The nanobody covered a mostly helical surface of its target, a DUF4913 domain-containing protein from Streptomycetaceae. The target's N-terminal helix and a helical stretch further along the chain together presented a patch of nonpolar side chains, mixed with a histidine and several charged residues.

Target sequence: MEEVLAVHRLLAQWAGFVAGVEDGYCWCAPEYHNDMACRDGLAEVWSALPAEPAAALRPVLDRWDARFRAATVPWPGHEEDVRWWRGRIPRLLEAEPGEPLSRGWPHGWDMMPFPRPDGVRVER

Starting nanobody: QVQLQESGGGLVQAGGSLRLSCAGSGRTIDNDDVAWFRQAPGKEREFVSSIIGGEGTSVYRDSVKGRFTIARDNAANAVYLQMNSLKPEDTAVYYCAAIDGDTDETYWGQGTQVTVSS

A model of the two together, with the target as the first chain:
């Protein structure tokens, strides 16, 4: 029972984060990585769910996971991780008008170890 | 002070229908996930159905899918569980829980008895 409630809380957090990424992620790279902690928690709690609520909630998780995959691109050279979401970068980043870019990245993303991939757009 | 109140339970013959209500007071529950659980005598409390805040997705345990419908009415600050084609195995105390979308706190109602006679 408590696991079902926890999954509902974490799914709500994941959904809100994914919707924000779809709209254009406007925070820095460290904040983006912190925001994904709810999906780490989902994976952890999910293993403790009874089979019936897990089957009932799986389509909700799958739908938001699919939306996140569609809103992101693979991290270049990312090592394989069971937490597949950690290997994804938003397709759309928001920046301030006129903001100079560093290797294509907006402010707060310039610590990335590679130039901005072609699949990632910056909107001003 | 946040409270949830279940209502709409009662005695019904097999094949009949009941509509349960989970009404919030002290705060709006329109952003909350709202879940229904049930507990039969001598059994553990089990998940029945939920409605996900924001997107409004409905979730059902397999044994009630197609017979039960969960719906949100924000004007009434309530969530309803329409229970059709009731079976004796649906006999239980039904509890609602609201999961606060902002604070992640969970609020429970007191329960409402549903009894389905054969």
């Amino acid at each position: 029972m408590e696991e079902v409630l926890a999954v509902h809380r974490l799914l709500a957090q994941w959904a809100g984060f994914v919707a924000g990424v779809e709209d254009g992620y406007c925070w820095c790279a460290p904040e983006y990585h912190n925001d994904m902690a709810c999906r780490d928690g989902l994976a952890e709690v999910w293993s403790a769910l009874p089979a019936e609520p897990a089957a009932a909630l799986r389509p909700v998780l799958d739908r938001w996971d699919a939306r996140f995959r569609a809103a992101t691109v693979p991290w270049p050279g990312h090592e394989e991780d069971v937490r597949w979401w950690r290997g994804r970068i938003p397709r759309l980043l928001e920046a301030e008008p006129g903001e100079p870019l560093s290797r294509g990245w907006p402010h707060g993303w310039d610590m990335m170890p590679f130039p901005r991939p072609d699949g990632v757009r910056v909107e001003r | 002070q946040v409270q949830l109140q279940e209502s709409g339970g009662g005695l019904v013959q097999a094949g009949g229908s009941l509509r349960l209500s989970c009404a919030g007071s002290g705060r709006t529950i329109d952003n909350d996930d709202v879940a229904w659980f049930r507990q039969a005598p001598g059994k553990e409390r089990e998940f029945v159905s939920s409605i996900i805040g924001g997107e409004g997705t409905s979730v059902y345990r397999d044994s009630v899918k197609g017979r039960f419908t969960i719906a949100r009415d924000n004007a009434a600050n309530a969530v309803y569980l329409q229970m059709n084609s009731l079976k004796p195995e649906d006999t239980a105390v039904y509890y609602c829980a609201a999961i606060d979308g902002d604070t992640d706190e969970t609020y429970w109602g007191q329960g409402t008895q549903v009894t389905v006679s054969s």

With each chain numbered sequentially, rather than by an antibody scheme, the binder's CDR1 touched target His8, its CDR2 reached from His8 to Arg63 and Trp64, and its CDR3 lay along the first helix. Framework residues covered target Met1, Val4, Leu5, Glu52 and Pro53.

A script made each candidate by changing the running best. All structures and all shifts in binding were computed predictions, and none was checked by experiment.

## Candidate 1: S50G

S50G left the modelled interaction about as strong as before. In CDR2, Ser50 had rested against target His8 and hydrogen-bonded to it, whereas glycine hardly reached it. Binder Thr106 also lost contacts, but new packing by binder Ile52 and Ala97 may have compensated. The starting design remained the running best.

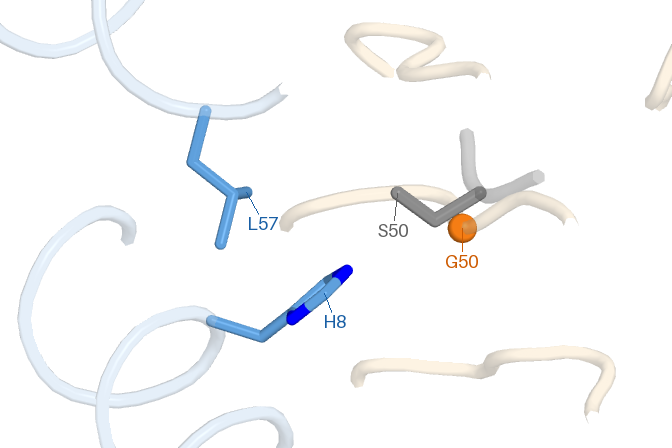
S50G is shown near target His8 and Leu57, with the old side chain in gray, the new residue in orange and target residues in blue. Each close-up shows one of several predicted models, with close polar atoms joined by dashes; only those that persist from model to model count as bonds in the text.

## Candidate 2: T103S

With T103S, the modelled interaction got stronger. Thr103 in CDR3 had made no lasting contact, while serine formed a backbone hydrogen bond with target Arg9, and neighbouring binder Asp104 stopped packing against that arginine. Removing threonine's methyl group may have let the loop settle more comfortably against the helix. The change was carried forward.

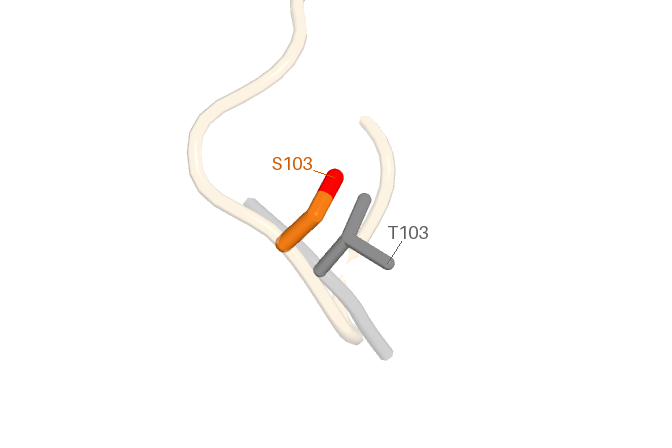
T103S is shown with no target residue close enough to be drawn.

## Candidate 3: I99F

I99F made the modelled interaction much weaker and was dropped. The new CDR3 ring touched the same target residues as isoleucine had: Leu5, His8 and Arg9. Around it, however, binder Asp33, Phe47 and Thr106 each lost a packing partner, and binder Asp62 came close to the like-charged target Glu52. The bulkier side chain probably disturbed the fit well beyond its own site.

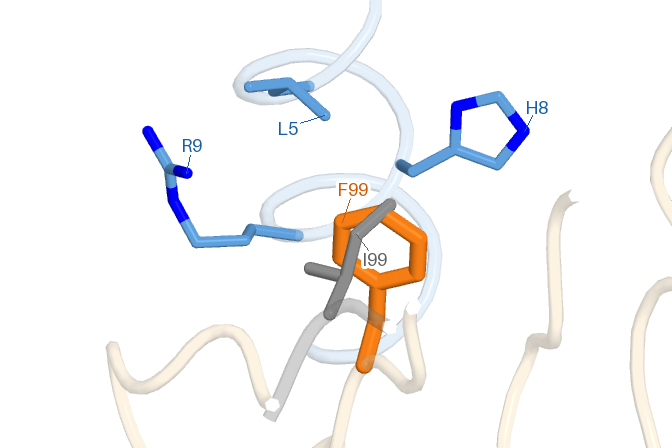
I99F is shown with target Leu5, His8 and Arg9.

## Candidate 4: D33V/G101P

The paired changes D33V/G101P strengthened the modelled interaction. In CDR1, valine lay against target His8 as aspartate had, but without a charge. In CDR3, where glycine had lacked a steady contact, proline met target Ala12 and made a backbone hydrogen bond with Gln13. Binder Phe47 and Ile52 also closed in on His8, with Ile52 reaching Ala12 too.

A more nonpolar face plausibly suited this helix, though the comparison could not divide the credit. Both changes joined the running best.

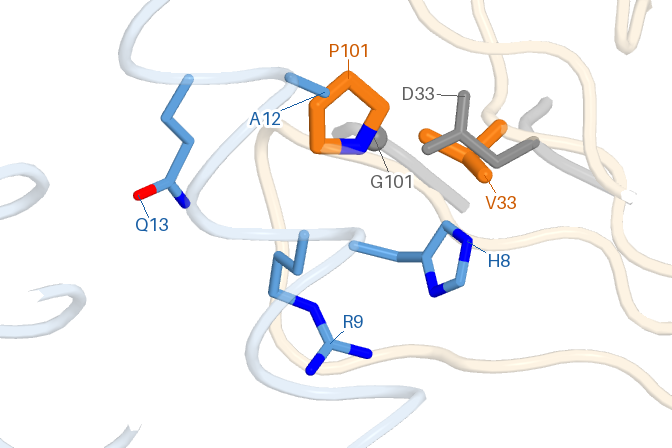
D33V/G101P is shown with target His8, Arg9, Ala12 and Gln13.

## Candidate 5: G54I

After G54I, the modelled interaction was essentially unchanged. Neither glycine nor isoleucine made lasting contact from this CDR2 position, so the added nonpolar surface apparently had nothing to bury itself against. The change was not kept.

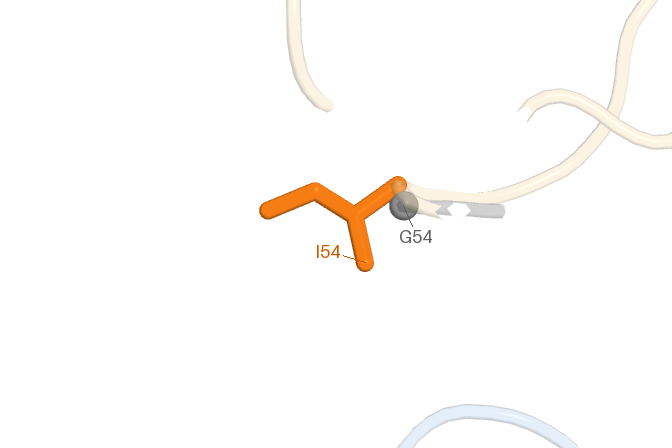
G54I is shown without target residues, as none lay near enough.

## Candidate 6: V33F/E105D

The modelled interaction became far weaker with V33F/E105D, and both changes were discarded. Phe33 reached target Ala12 as well as His8, but binder Ile52 lost Ala12 and binder Pro101 lost its backbone hydrogen bond with target Gln13. Shortening Glu105 in CDR3 removed only a glancing contact with target Arg9. Crowding by the new ring seemed the likelier cause, although this pair alone could not establish that.

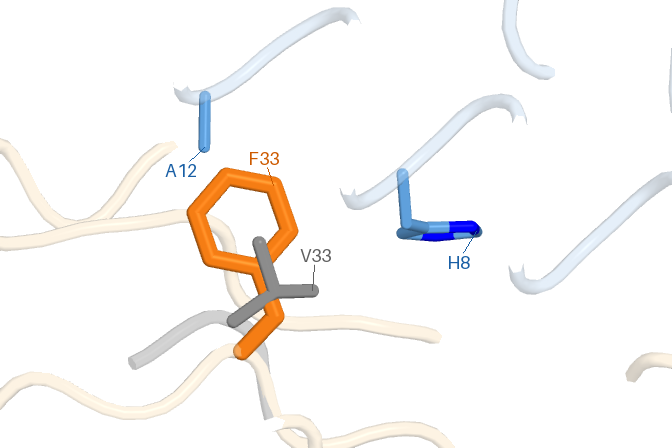
V33F is shown beside target His8 and Ala12.

## Candidate 7: E55F/E105D

E55F/E105D produced no clear shift in the modelled interaction. Glu55 in CDR2 had formed salt bridges with target Arg63 and Arg67 while leaning on Trp64. Phenylalanine gave up the bridges, kept Trp64 and added target Ala15, perhaps an even trade of charge pairing for nonpolar contact. Binder residue 105 only grazed target Arg9 in either form. Neither change was retained.

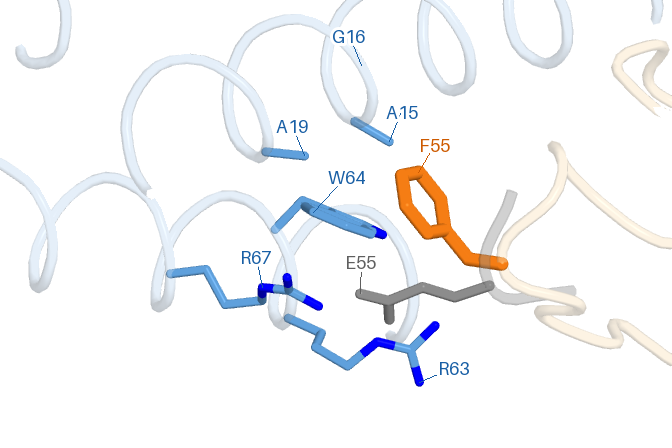
E55F is shown with target residues including Ala15, Arg63, Trp64 and Arg67.

## Candidate 8: I99Y/D104T

Together, I99Y/D104T sharply weakened the modelled interaction. Tyr99 kept target His8 and Arg9 and hydrogen-bonded to the arginine's backbone, but lost isoleucine's contact with Leu5. Thr104 lacked the backbone hydrogen bond that aspartate had made with Arg9, and binder Ser103 lost its own as well. Either change could have unsettled CDR3, and the running best stayed as it was.

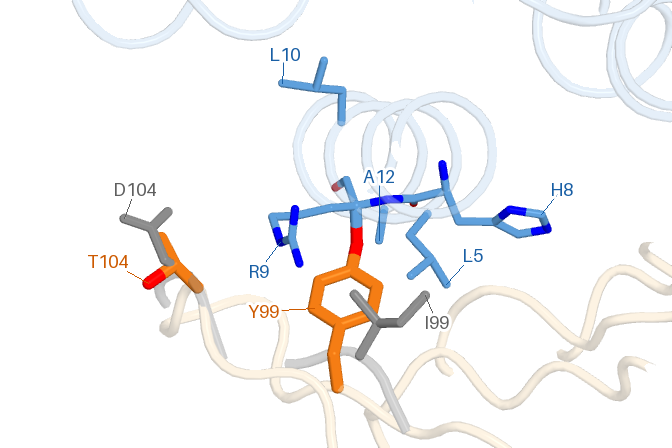
I99Y/D104T is shown with target Leu5, His8, Arg9, Leu10 and Ala12.

## Candidate 9: D100Q

The modelled interaction held steady with D100Q. Both aspartate and glutamine merely brushed target Arg9, suggesting that the negative charge at this CDR3 position contributed little despite the arginine nearby. Asp100 stayed in the binder.

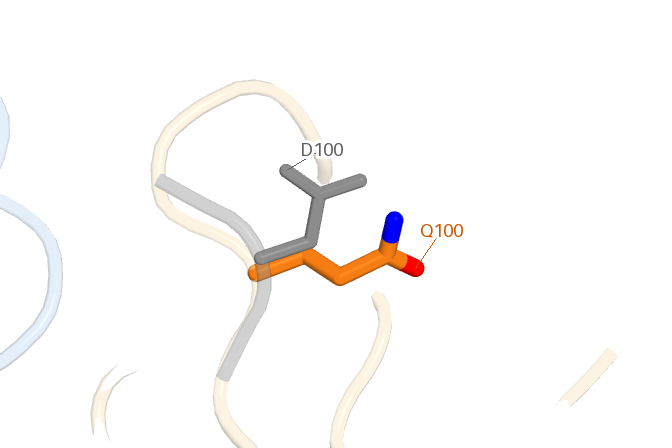
D100Q is shown with no target residue within drawing distance.

## Candidate 10: I52F

I52F gave a stronger modelled interaction. Isoleucine in CDR2 had contacted target His8 and Ala12, and phenylalanine kept both while extending to Leu11, Leu57 and Val60. The ring thus spanned the two helical stretches, apparently filling a largely nonpolar space between them.

Binder Thr57 lost its packing against Val60, while binder Asp100 and Glu105 gained backbone hydrogen bonds with target Arg9. This candidate became the running best.

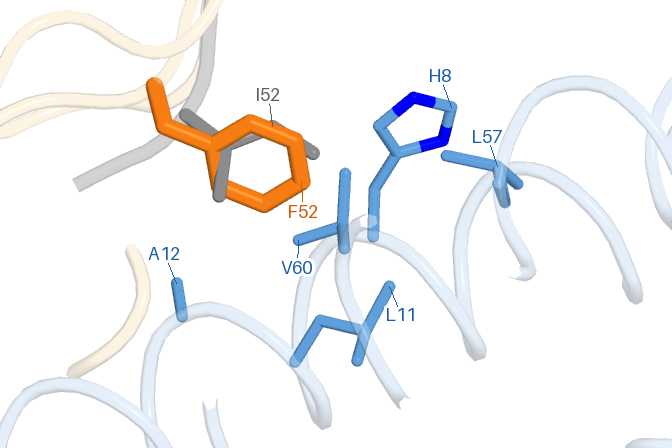
I52F is shown among target His8, Leu11, Ala12, Leu57 and Val60.

## Candidate 11: V33L/S50G

Combining V33L/S50G left the modelled interaction much weaker. Binder Val33 and Ser50 had both touched target His8, so enlarging one while stripping the other may have spoiled the fit around the histidine. The variant could not be placed reliably on the target, which left its contacts unknown. It was set aside.

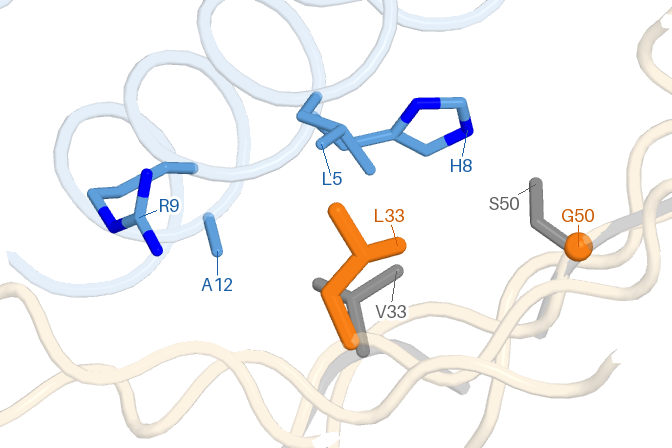
V33L/S50G is laid onto the earlier design's pose, with target Leu5, His8, Arg9 and Ala12.

## Candidate 12: F52S/I99Y

F52S/I99Y greatly weakened the modelled interaction and was not adopted. Serine removed the binder ring that had bridged the target's helices, while tyrosine replaced the isoleucine lying against target Leu5, His8 and Arg9. Both were plausible causes, but the prediction gave no dependable arrangement of the complex from which to read new contacts.

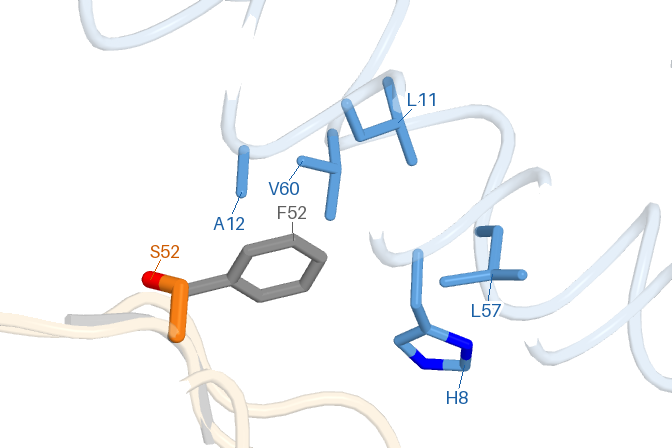
F52S is overlaid on the earlier design's pose, with target His8, Leu11, Ala12, Leu57 and Val60.

## Candidate 13: V33D

Restoring the original residue with V33D made the modelled interaction far weaker. Aspartate still touched target His8 and even added a hydrogen bond to it. Yet binder Phe47 shifted from His8 to target Pro53, and binder Phe52 and Pro101 both lost target Ala12.

The hydrogen bond probably could not repay the cost of placing a charge in a closely packed region. Valine stayed, now with evidence that it mattered in its own right.

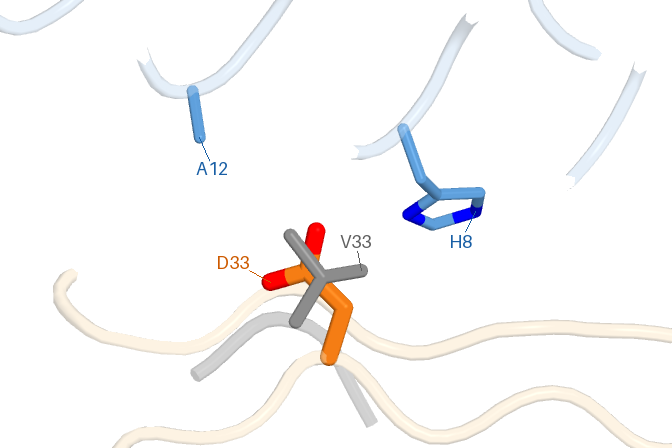
V33D is shown next to target His8 and Ala12.

## Candidate 14: P101E

P101E made little difference to the modelled interaction. Glutamate preserved both the packing against target Ala12 and the backbone hydrogen bond with Gln13, so neither seemed to require proline's ring. Binder Asp100 and Glu105 lost their backbone hydrogen bonds with target Arg9 at no evident cost. The running best kept proline.

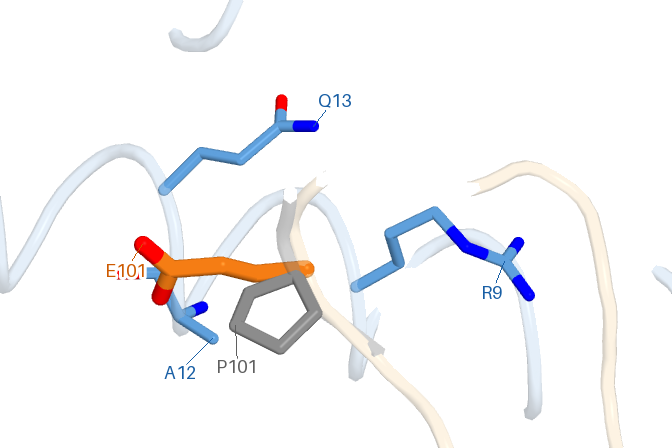
P101E is shown with target Arg9, Ala12 and Gln13.

## Candidate 15: S50G

Tried on the current running best, S50G weakened the modelled interaction. Glycine again gave up serine's packing and hydrogen bond with target His8, and binder Asp100 and Glu105 lost their backbone bonds with target Arg9.

The same change had been neutral in the starting design, where binder Ile52 picked up target Leu11 and Val60. With Phe52 already touching both, that compensation may no longer have been available. Ser50 was retained.

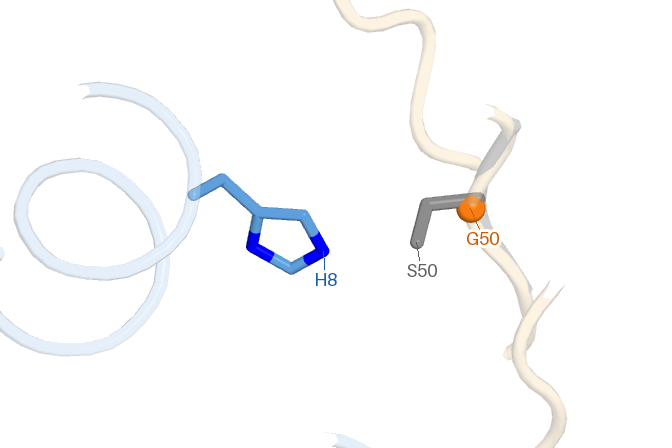
S50G is shown beside target His8.

## Candidate 16: T106D

The modelled interaction was about the same after T106D. Aspartate in CDR3 maintained the contact with target Leu5 and replaced threonine's hydrogen bond to Arg9 with a salt bridge. Charged groups must shed some water to pair, which may have cancelled the extra attraction. The change was not carried forward.

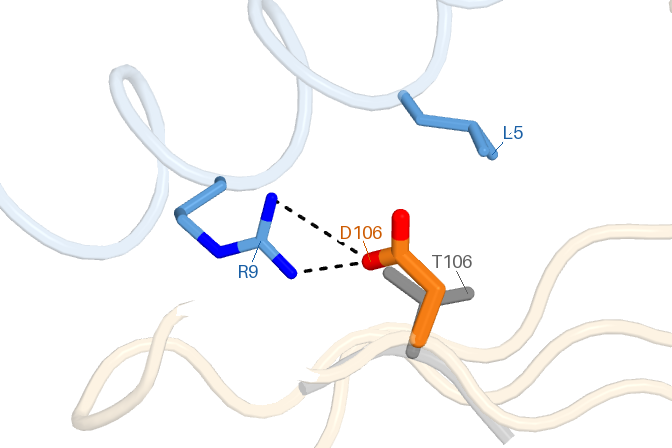
T106D is shown with target Leu5 and Arg9.

## Candidate 17: E105D

On its own, E105D left the modelled interaction roughly level, and it was not kept. The hydrogen bond with target Arg9 involved the backbone and survived the shorter side chain. Although the background differed, this supported the inference that V33F had caused the loss in candidate 6.

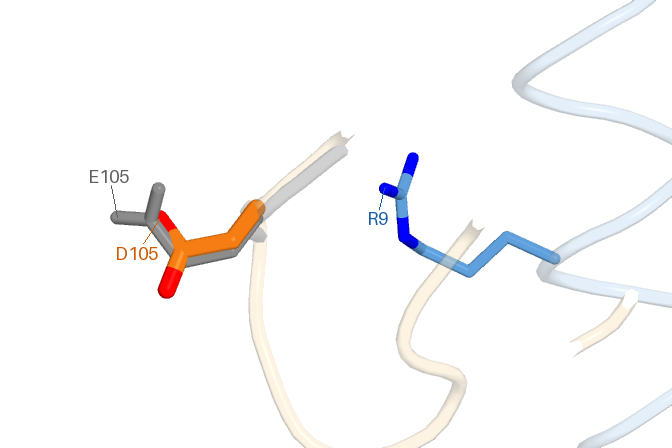
E105D is shown near target Arg9.

## Candidate 18: I99Q

A much weaker modelled interaction followed I99Q. Glutamine kept target Arg9 but lost isoleucine's packing against Leu5 and His8. Elsewhere in CDR3, Pro101 came away from target Ala12, and Asp100 and Glu105 lost their backbone bonds with Arg9. A flexible polar side chain apparently could not stand in for a compact nonpolar one, and the binder kept Ile99.

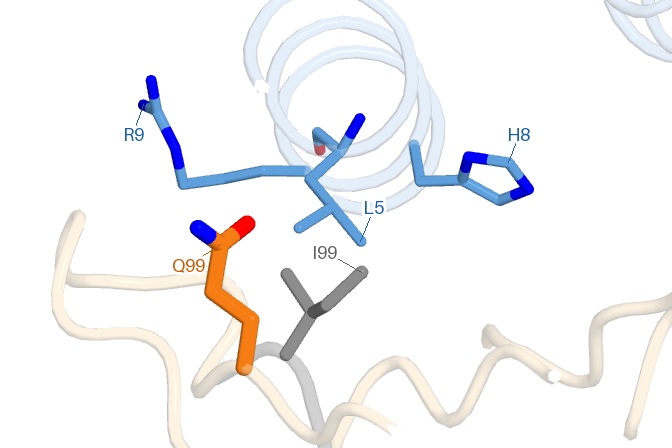
I99Q is shown with target Leu5, His8 and Arg9.

## The final design and what the target wanted

The overall best was candidate 10, carrying D33V/I52F/G101P/T103S. Its modelled interaction was much stronger than that of the starting design, and its interface was predicted with confidence.

Final nanobody: QVQLQESGGGLVQAGGSLRLSCAGSGRTIDNDVVAWFRQAPGKEREFVSSIFGGEGTSVYRDSVKGRFTIARDNAANAVYLQMNSLKPEDTAVYYCAAIDPDSDETYWGQGTQVTVSS

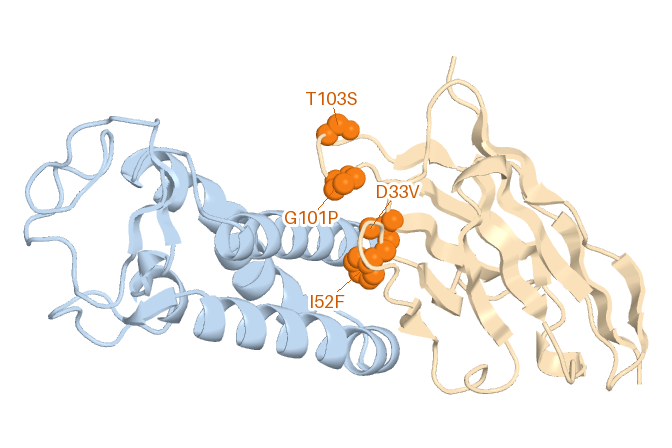
The whole final complex is shown with the target in pale blue, the binder in pale orange and the side chains that differ from the start as orange spheres.

The predictions favored a closely fitted, mostly nonpolar surface around target His8. On the binder, that meant a small nonpolar valine at 33, a hydrogen-bonding serine at 50, an aromatic phenylalanine at 52 bridging the helices, and a branched isoleucine at 99 against target Leu5, His8 and Arg9. Along CDR3, serine was preferred to threonine at 103, while either proline or glutamate served at 101.

The binder's framework supplied further contacts, though none was tested by a change. Its aromatic Phe37, Phe47 and Trp108 covered the start of the target's first helix, and its Arg61 paired with target Glu52.

The predictions argued against aspartate at binder position 33, phenylalanine or glutamine at 99, and glycine at 50 once Phe52 was present. Larger residues at 33, tyrosine at 99 and serine at 52 also fared badly, but were seen only in paired changes. A nonpolar side chain at 54 and a salt bridge at 106 brought no predicted gain. Extra bulk helped most clearly at 52, where the target appeared to have nonpolar space left to fill.